Mutations in a minibinder against a CRM domain-containing protein

The starting design was a helical minibinder of 94 residues, modelled with its third and fourth helices against a CRM domain-containing protein from Gammaproteobacteria. Every structure and binding effect described here was predicted by computation, not measured.

Target sequence: MTLTVVQKKALRQKAHTLKPVILLGQHGLTPAVQLEIERALLTHELVKIKIPGEDREERQAIVEAICQEREAELVQLIGKTLTIYRKKEEKEKPRAKIKRAVKPVSRSFKKPTIRKKPMRRGAPRRR

Starting binder sequence: PSYREILEEAAEVFRRAGFSSRREQLLAMLRVLEAYRRASSDEERYRRLDEAARGLARRRGGFSSSSKRAFFLFVYSFPGERGYRELLEELRRQ

This is the structural model for those sequences.
């Protein structure tokens, strides 16, 4: 759920090379901007957003609203530039087509239960 | 933070502004949110937000930095369908 200190530090370092920048306009955090941020998070796990404007309290609220609505973690806010992170966990969209538990590896499909010797592969003659 | 936490903080802003019961606070909040949602352009939407903020700033209790933050957090978090429904549901419980 929450990023560790080490994870955040790594994300901040990675943020230096971020290219996508979303710029909020003069009208604050509009519904259209929220959709733009969501699309960016679906494409990239780490997104950099510029939040211009002179009102610090409104800017803070915008940062909090973005993190709340997008369920994203705050990585850093430096000046008027916000960096947020949201893991694209299992977003293989079609969960169905991917594999049941699988993911593990290439050949592993399966449940080790069976062939592993488990312990005793041949436990009772099962062979 | 949760929608309920955001609601509570915003309701406190309205309580300090003179809305004495939780129901009155939530109704005032709903009016602001509806005005914001019904605006026909982003410019008008922001203008209505600014009007609501100025109205709170003129009321008793003033508009401290923490109250301003709570108010904007509410307005920016609740225009979506989920937030709007959370507010209506909380109002129904009053």
């Amino acid at each position: 759920m929450t990023l560790t200190v080490v994870q955040k530090k790594a994300l901040r370092q990675k943020a230096h090379t971020l290219k996508p920048v979303i710029l909020l306009g003069q009208h604050g955090l509009t519904p259209a901007v929220q959709l733009e941020i969501e699309r960016a998070l679906l494409t990239h796990e780490l997104v950099k957003i510029k939040i211009p404007g002179e009102d610090r309290e409104e800017r803070q609220a915008i940062v909090e609203a973005i993190c709340q609505e997008r369920e994203a973690e705050l990585v850093q806010l430096i000046g008027k530039t916000l960096t947020i992170y949201r893991k694209k966990e299992e977003k293989e969209k079609p969960r169905a087509k991917i594999k049941r538990a699988v993911k593990p590896v290439s050949r592993s499909f399966k449940k080790p239960t069976i062939r592993k010797k488990p312990m005793r592969r041949g436990a009772p003659r099962r062979r | 933070p949760s929608y309920r936490e955001i609601l509570e903080e915003a309701a406190e802003v309205f309580r300090r502004a003179g809305f004495s019961s939780r129901r009155e606070q939530l109704l005032a909040m709903l009016r602001v949110l509806e005005a914001y949602r019904r605006a026909s352009s982003d410019e008008e939407r922001y203008r209505r937000l600014d009007e609501a903020a100025r109205g709170l700033a003129r009321r008793r209790g003033g508009f401290s930095s923490s109250s301003k933050r709570a108010f904007f957090l509410f307005v920016y978090s609740f225009p979506g369908e989920r937030g709007y429904r959370e507010l209506l549901e909380e109002l129904r419980r009053q």

The binder's helix 3 lay across the target's loop at H27 and T30 and reached P31 and E58. Helix 4 ran along the target helix that begins at E57, with binder K68 and R69 forming salt bridges to target D55 and E64. From helix 1, Y3 hydrogen-bonded to target E69. All mutations below were in the binder, and each mutant was made from and compared with the incumbent, the best design up to that point.

1. F72D/Y76L replaced two aromatic residues in helix 4. F72 had packed against target E58, while Y76 had hydrogen-bonded to E58 and lain against it, L29 and I62. Predicted affinity fell sharply, and the mutant had no reliable placement on the target. Aspartate would bring a negative charge next to E58, and leucine cannot supply the hydrogen bond, so either mutation could have been responsible.

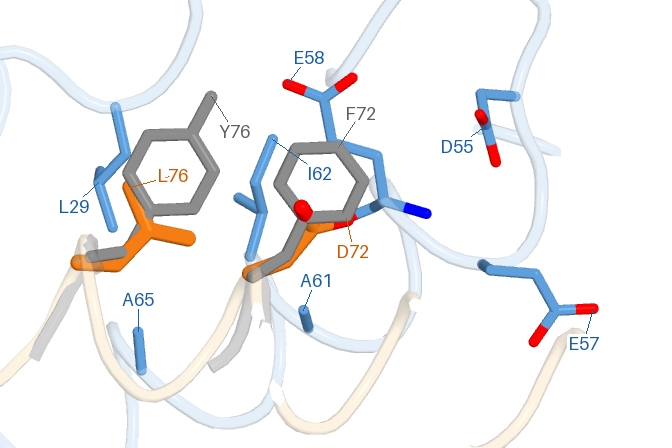
F72D/Y76L near target L29, E58 and I62, with old side chains in gray, new ones in orange and target residues in blue. Dashes in these pictures mark polar contacts in a single prediction; the discussion ignores those that don't recur across predictions.

2. F72R alone exchanged the ring resting on target E58 for a positively charged side chain. The result was a large fall in predicted affinity, with no dependable binding geometry. Although arginine might seem a natural partner for glutamate, this position probably needed nonpolar contact with the carbon portion of E58 more than an opposite charge.

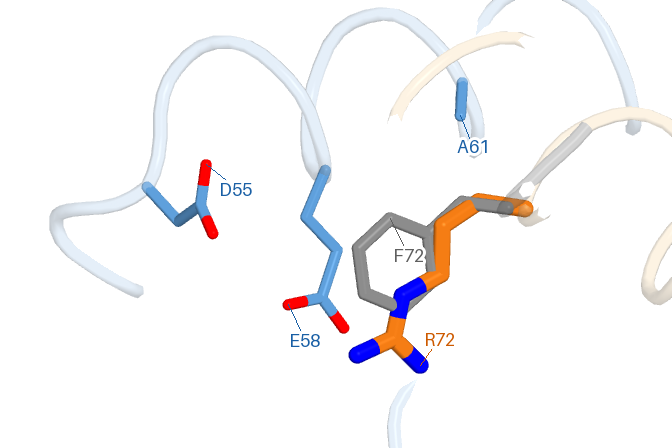
F72R beside target D55, E58 and A61.

3. E43F put an aromatic ring in helix 3, where the glutamate had lain against target H27. Predicted affinity fell. The phenylalanine still met H27, but the binder shifted, and its Y46 lost both its packing and its hydrogen bond with target E58. The bulkier residue seems to have kept a local contact at the expense of a neighbouring one.

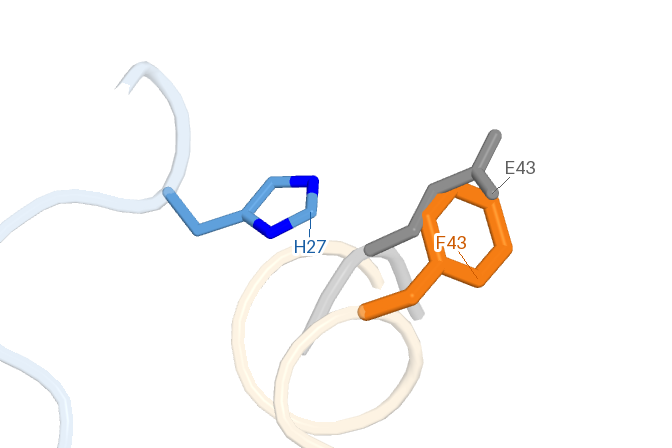
E43F next to target H27.

4. F19Y added a hydroxyl to a loop residue that had made no consistent contact with the target. Predicted affinity rose, and the mutant became the incumbent. The tyrosine also stayed clear of the target, so the contacts did not explain the gain, though an effect on the binder's own fold was possible.

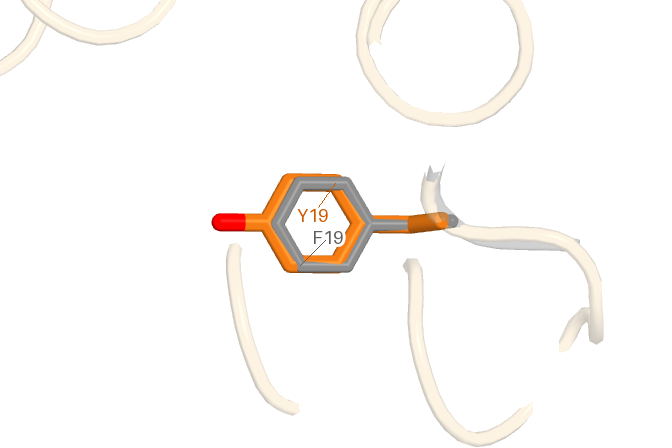
F19Y, with no target residue near enough to be shown.

5. L73V/G80S shortened a helix 4 leucine that had packed on target E64 and A65, and changed a loop glycine with no regular target contact. This lowered predicted affinity. V73 met target A61 and E64 but no longer A65, S80 grazed target E69, and binder R69 gained a hydrogen bond to target Q60. Valine's shorter reach or the loss of glycine's flexibility may have outweighed these additions.

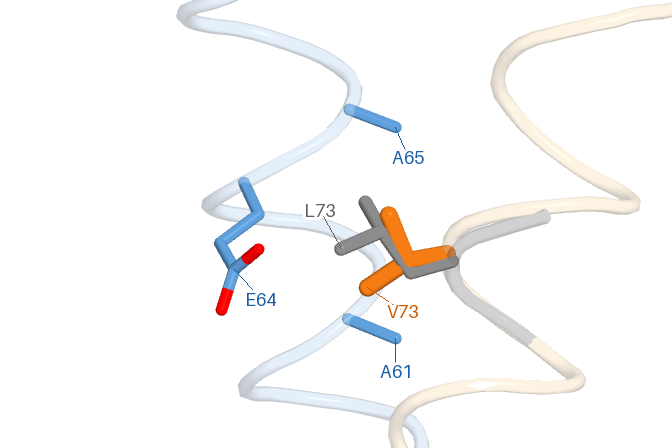
L73V beside target A61, E64 and A65.

6. I6K/F72S placed a charge in helix 1, where isoleucine had just brushed target Q68, and removed the ring that covered target E58. Predicted affinity fell steeply, and no convincing complex emerged. Serine would leave much of the ring's space empty, consistent with a need for nonpolar bulk there, but the lysine could also have disturbed the binder's packing.

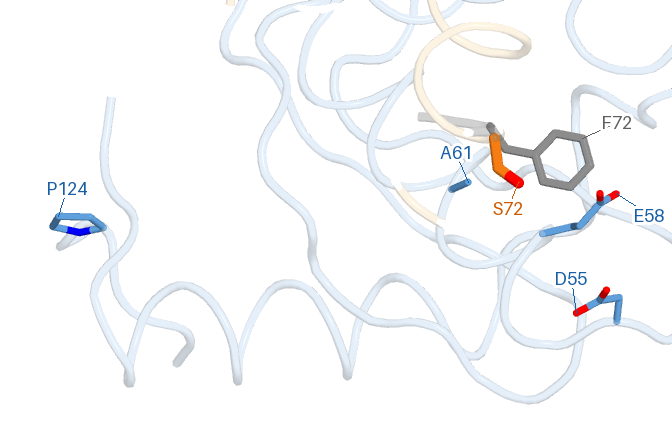
F72S near target D55, E58 and A61.

7. S77I/R82N changed a helix 4 serine in light contact with target A65, Q68 and E69, and a helix 5 arginine at the edge of target E71's reach. Predicted affinity held about level, so the incumbent stayed. I77 packed against all three of the serine's neighbours, while N82 made no lasting contact and binder Y3 lost its packing on target Q68. The gains and losses may have cancelled.

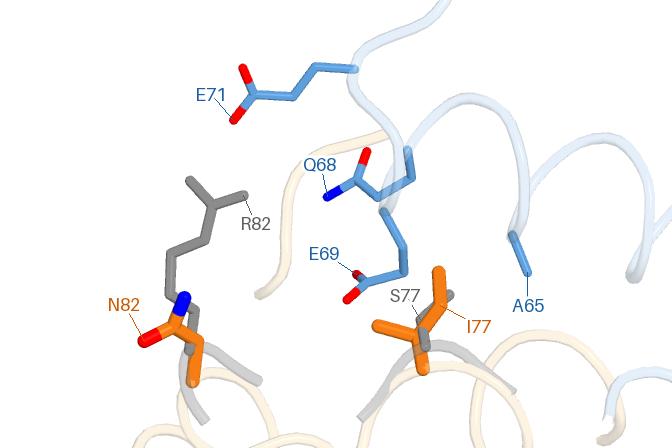
S77I/R82N with target A65, Q68, E69 and E71.

8. E5R reversed the charge of a helix 1 residue that had no persistent contact with the target. A fall in predicted affinity followed. The arginine made no such contact either, leaving the interface without an explanation. More positive charge on an already arginine-rich binder did not help here, despite the acidic surface it faced.

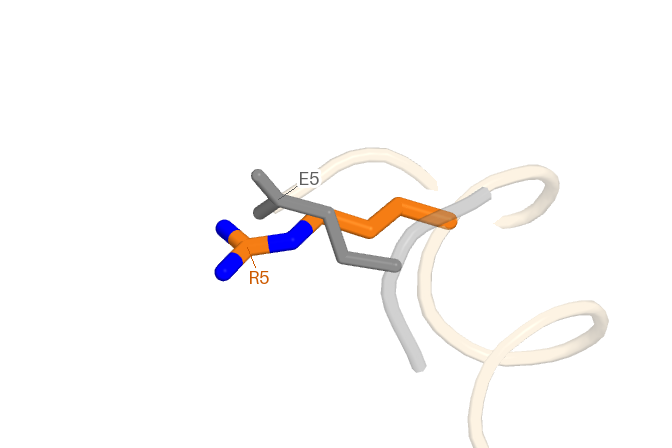
E5R, with no target residue within drawing range.

9. Y46W/S77D altered both main binding helices. Y46 had packed on target H27 and E58 and hydrogen-bonded to E58, and S77 had skimmed target A65, Q68 and E69. Predicted affinity fell heavily, and the binder could not be placed with confidence. Tryptophan is larger and lacks the tyrosine hydroxyl, while aspartate would sit near the negative charge of target E69. Both were plausible causes.

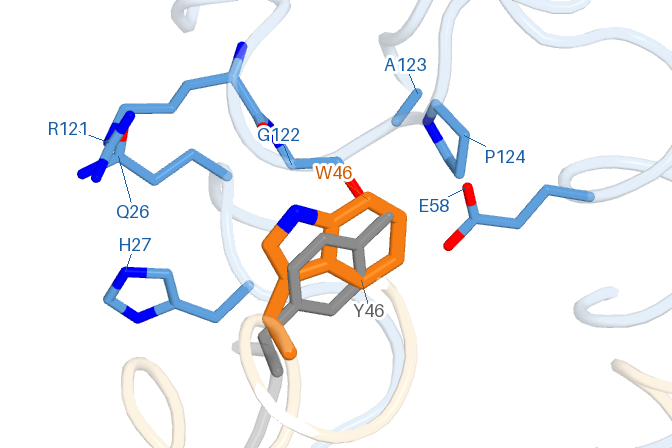
Y46W superimposed on the site around target Q26, H27 and E58.

10. D42P introduced proline near the start of helix 3, in place of an aspartate lying against target H27 and T30. Predicted affinity fell a long way, with no well-defined complex. Proline often suits the first turn of a helix, so helix breaking was not an obvious cause. Losing the aspartate's fit and polarity against the target loop may have mattered more.

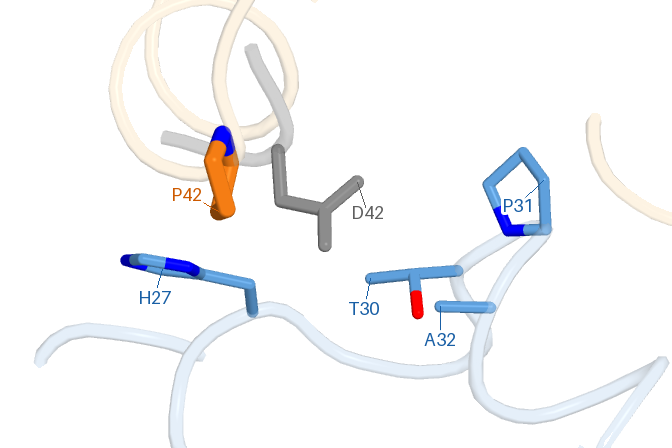
D42P superimposed beside target H27, T30 and P31.

11. F72L/Y76I made two aromatic residues aliphatic, the first having covered target E58 and the second having touched target L29 and I62 and hydrogen-bonded to E58. The fall in predicted affinity was large, and the binding geometry became uncertain. Nonpolar character alone was not sufficient for this pair. The missing hydroxyl at 76 was one likely reason, although the shorter branched side chains may also have fitted poorly.

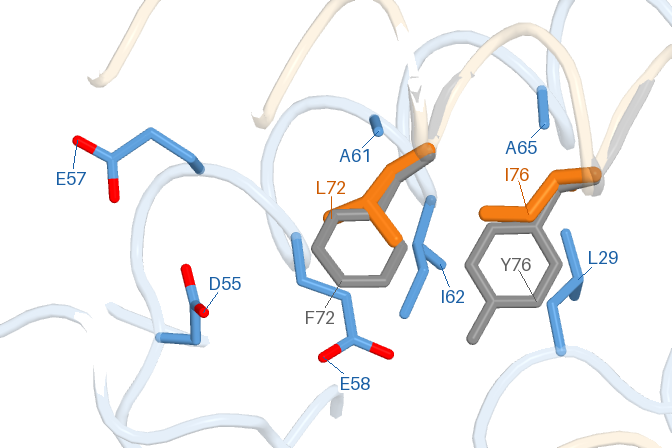
F72L/Y76I superimposed near target L29, E58 and I62.

12. D42Y/S77Y put large rings at two positions, one that had rested on target H27 and T30 and one that had lightly touched target A65, Q68 and E69. Predicted affinity fell sharply, leaving no trustworthy model of the complex. Crowding at either end of the interface could have kept the helices from seating, but the two mutations could not be separated.

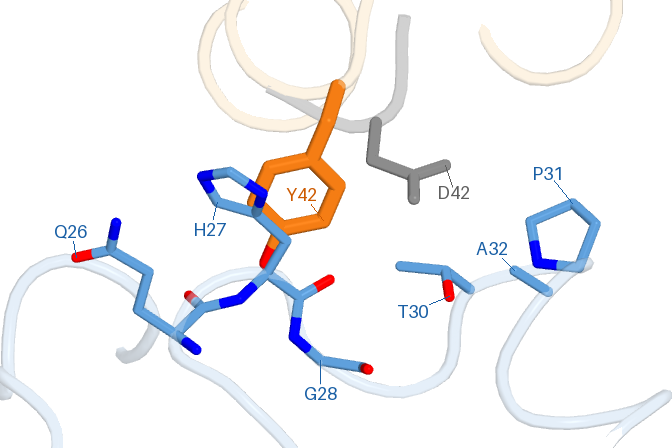
D42Y superimposed near target H27, G28, T30 and P31.

13. D50M/F72M introduced methionine for a helix 3 aspartate that stayed off the target and for the phenylalanine on target E58. Predicted affinity rose, making this the new incumbent. M72 kept the packing on E58, and M50 remained out of contact. Binder Y46 now also packed on target G28, and binder R69 on target A61. A long, flexible, nonpolar side chain at 72 may have let the helices settle closer, though removing the charge at 50 could equally have helped.

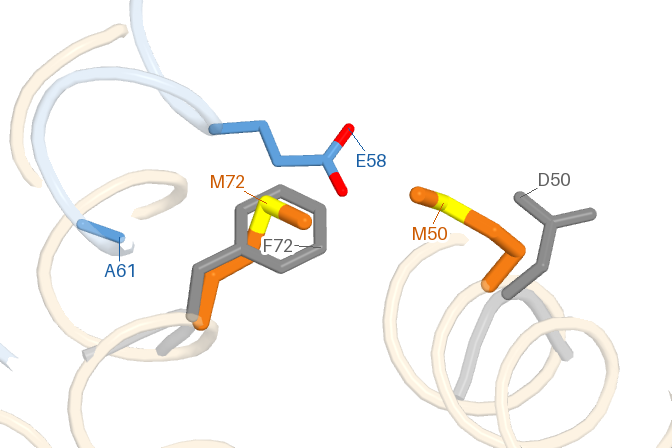
D50M/F72M with target E58 and A61.

14. Y36H/R45E changed a helix 2 tyrosine that grazed target L29 and reversed the charge of the helix 3 arginine lying on target P31. Predicted affinity fell markedly, and the mutant found no reliable position. Arginine's long chain can cover a proline ring in a way that the shorter glutamate may not, and histidine would offer L29 less nonpolar surface. Either loss might have contributed.

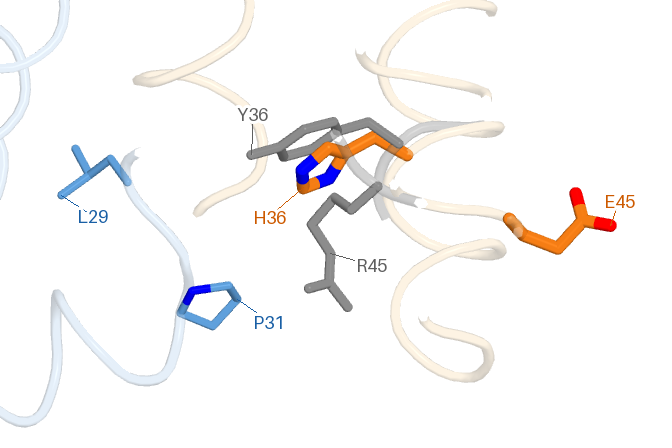
Y36H/R45E superimposed beside target L29 and P31.

15. D42T/E43L removed two adjacent acidic residues from helix 3, both of which had touched target H27, with D42 also meeting T30. There was a steep fall in predicted affinity and no credible bound arrangement. Every replacement tried at either position had now come in a poorer mutant, suggesting that acidic side chains suited the histidine and its loop, although no salt bridge had been seen there.

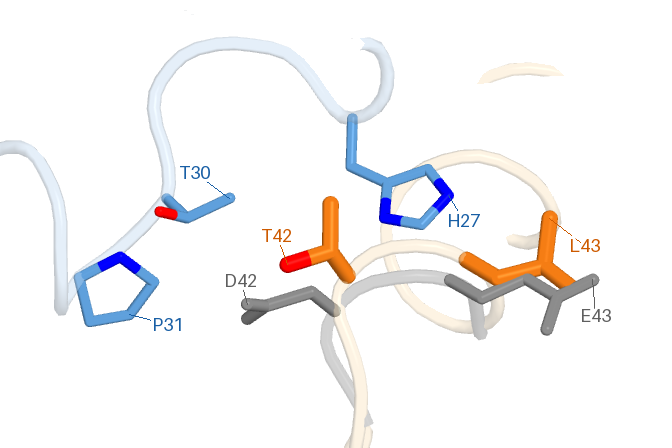
D42T/E43L superimposed near target H27, T30 and P31.

16. Y19F/Y46F removed two hydroxyls, reverting the loop residue that lay away from the target and altering the tyrosine that packed on target H27, G28 and E58 and hydrogen-bonded to E58. Predicted affinity fell greatly. F19 still made no steady contact, and F46 retained only H27. The hydroxyl probably held ring 46 against E58, but undoing the earlier gain at 19 may account for part of the fall.

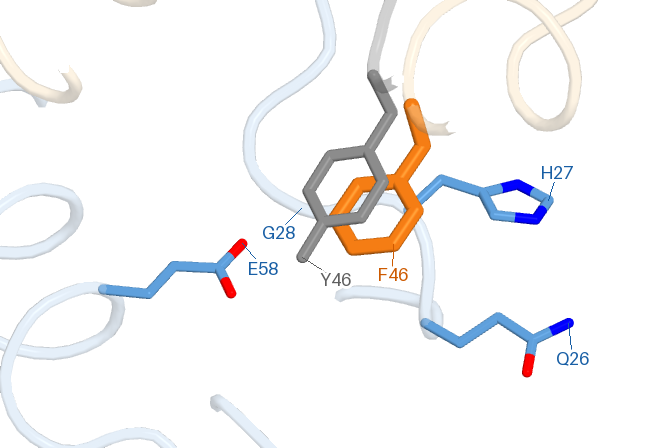
Y46F beside target Q26, H27, G28 and E58.

17. Y36E/R45H replaced the tyrosine at the fringe of target L29 with an acid, and the arginine on target P31 with a shorter ring. Predicted affinity fell far below the incumbent's, and the complex was poorly defined. Glutamate is an unlikely partner for leucine, and histidine may not have reached P31. Because these positions were only changed together, their separate importance remained unknown.

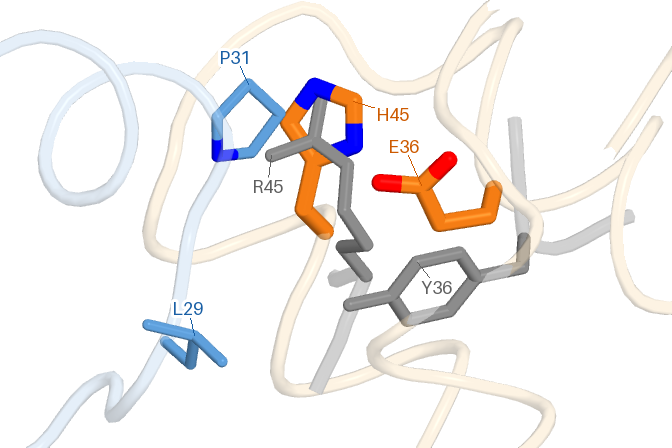
Y36E/R45H superimposed beside target L29 and P31.

18. L49M/S77V changed a helix 3 leucine with no sustained target contact and the serine that skimmed target A65, Q68 and E69. Predicted affinity rose, and this mutant took over as incumbent. V77 packed on all three residues, while M49 stayed off the target. Binder Y76 gained a hydrogen bond to the backbone of target L29, and binder R82 lost a salt bridge to target E71. Valine may have filled a small gap, but isoleucine had made similar contacts in a mutant with no net gain, so L49M may have contributed too.

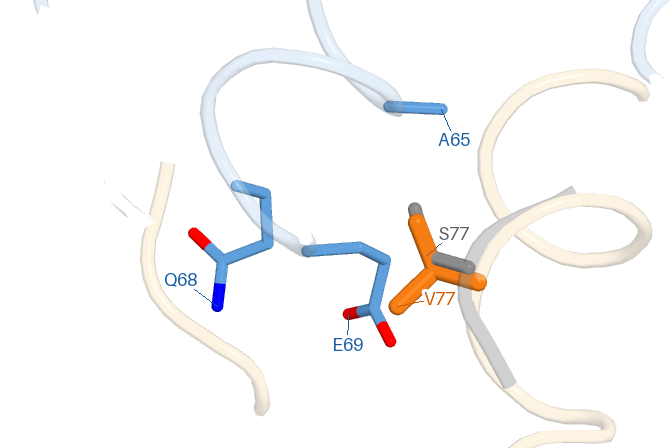
S77V beside target A65, Q68 and E69.

The best design carried F19Y/L49M/D50M/F72M/S77V. Its predicted affinity was far above that of the starting design, and its interface was modelled with confidence.

Final binder sequence: PSYREILEEAAEVFRRAGYSSRREQLLAMLRVLEAYRRASSDEERYRRMMEAARGLARRRGGFSSSSKRAFMLFVYVFPGERGYRELLEELRRQ

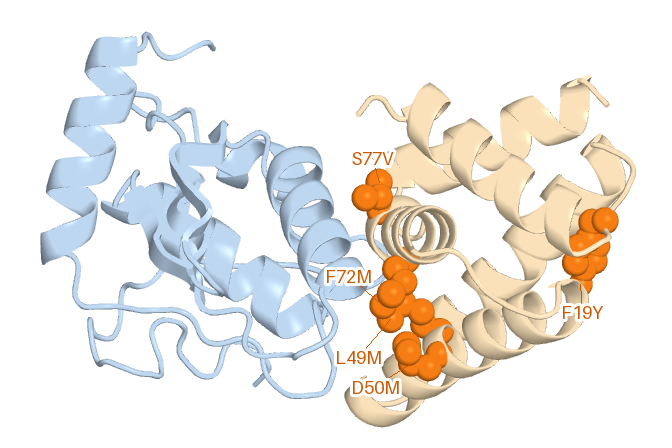
The final complex, with the target in pale blue, the binder in pale orange and side chains that differ from the start as orange spheres.

The predictions favored a binder that surrounded target E58 with hydrogen-bonding tyrosines at 46 and 76 and a long nonpolar residue, methionine or phenylalanine, at 72. Y76 also tied in target L29 and I62. Against the target's H27 to P31 stretch, they favored keeping D42, E43 and R45. Along helix 4, the best design retained K68 and R69 for salt bridges to target D55 and E64, though neither was varied, with leucine at 73 and a compact nonpolar residue at 77 over target A65. Away from the interface, tyrosine at 19 and glutamate at 5 were preferred for unclear reasons.

The clearest mutations to avoid, each tested alone, were F72R, D42P, E43F and E5R. Paired mutations also argued, less directly, against losing either tyrosine hydroxyl near target E58, putting a small polar residue at 72, or placing an acid or a large ring at 77.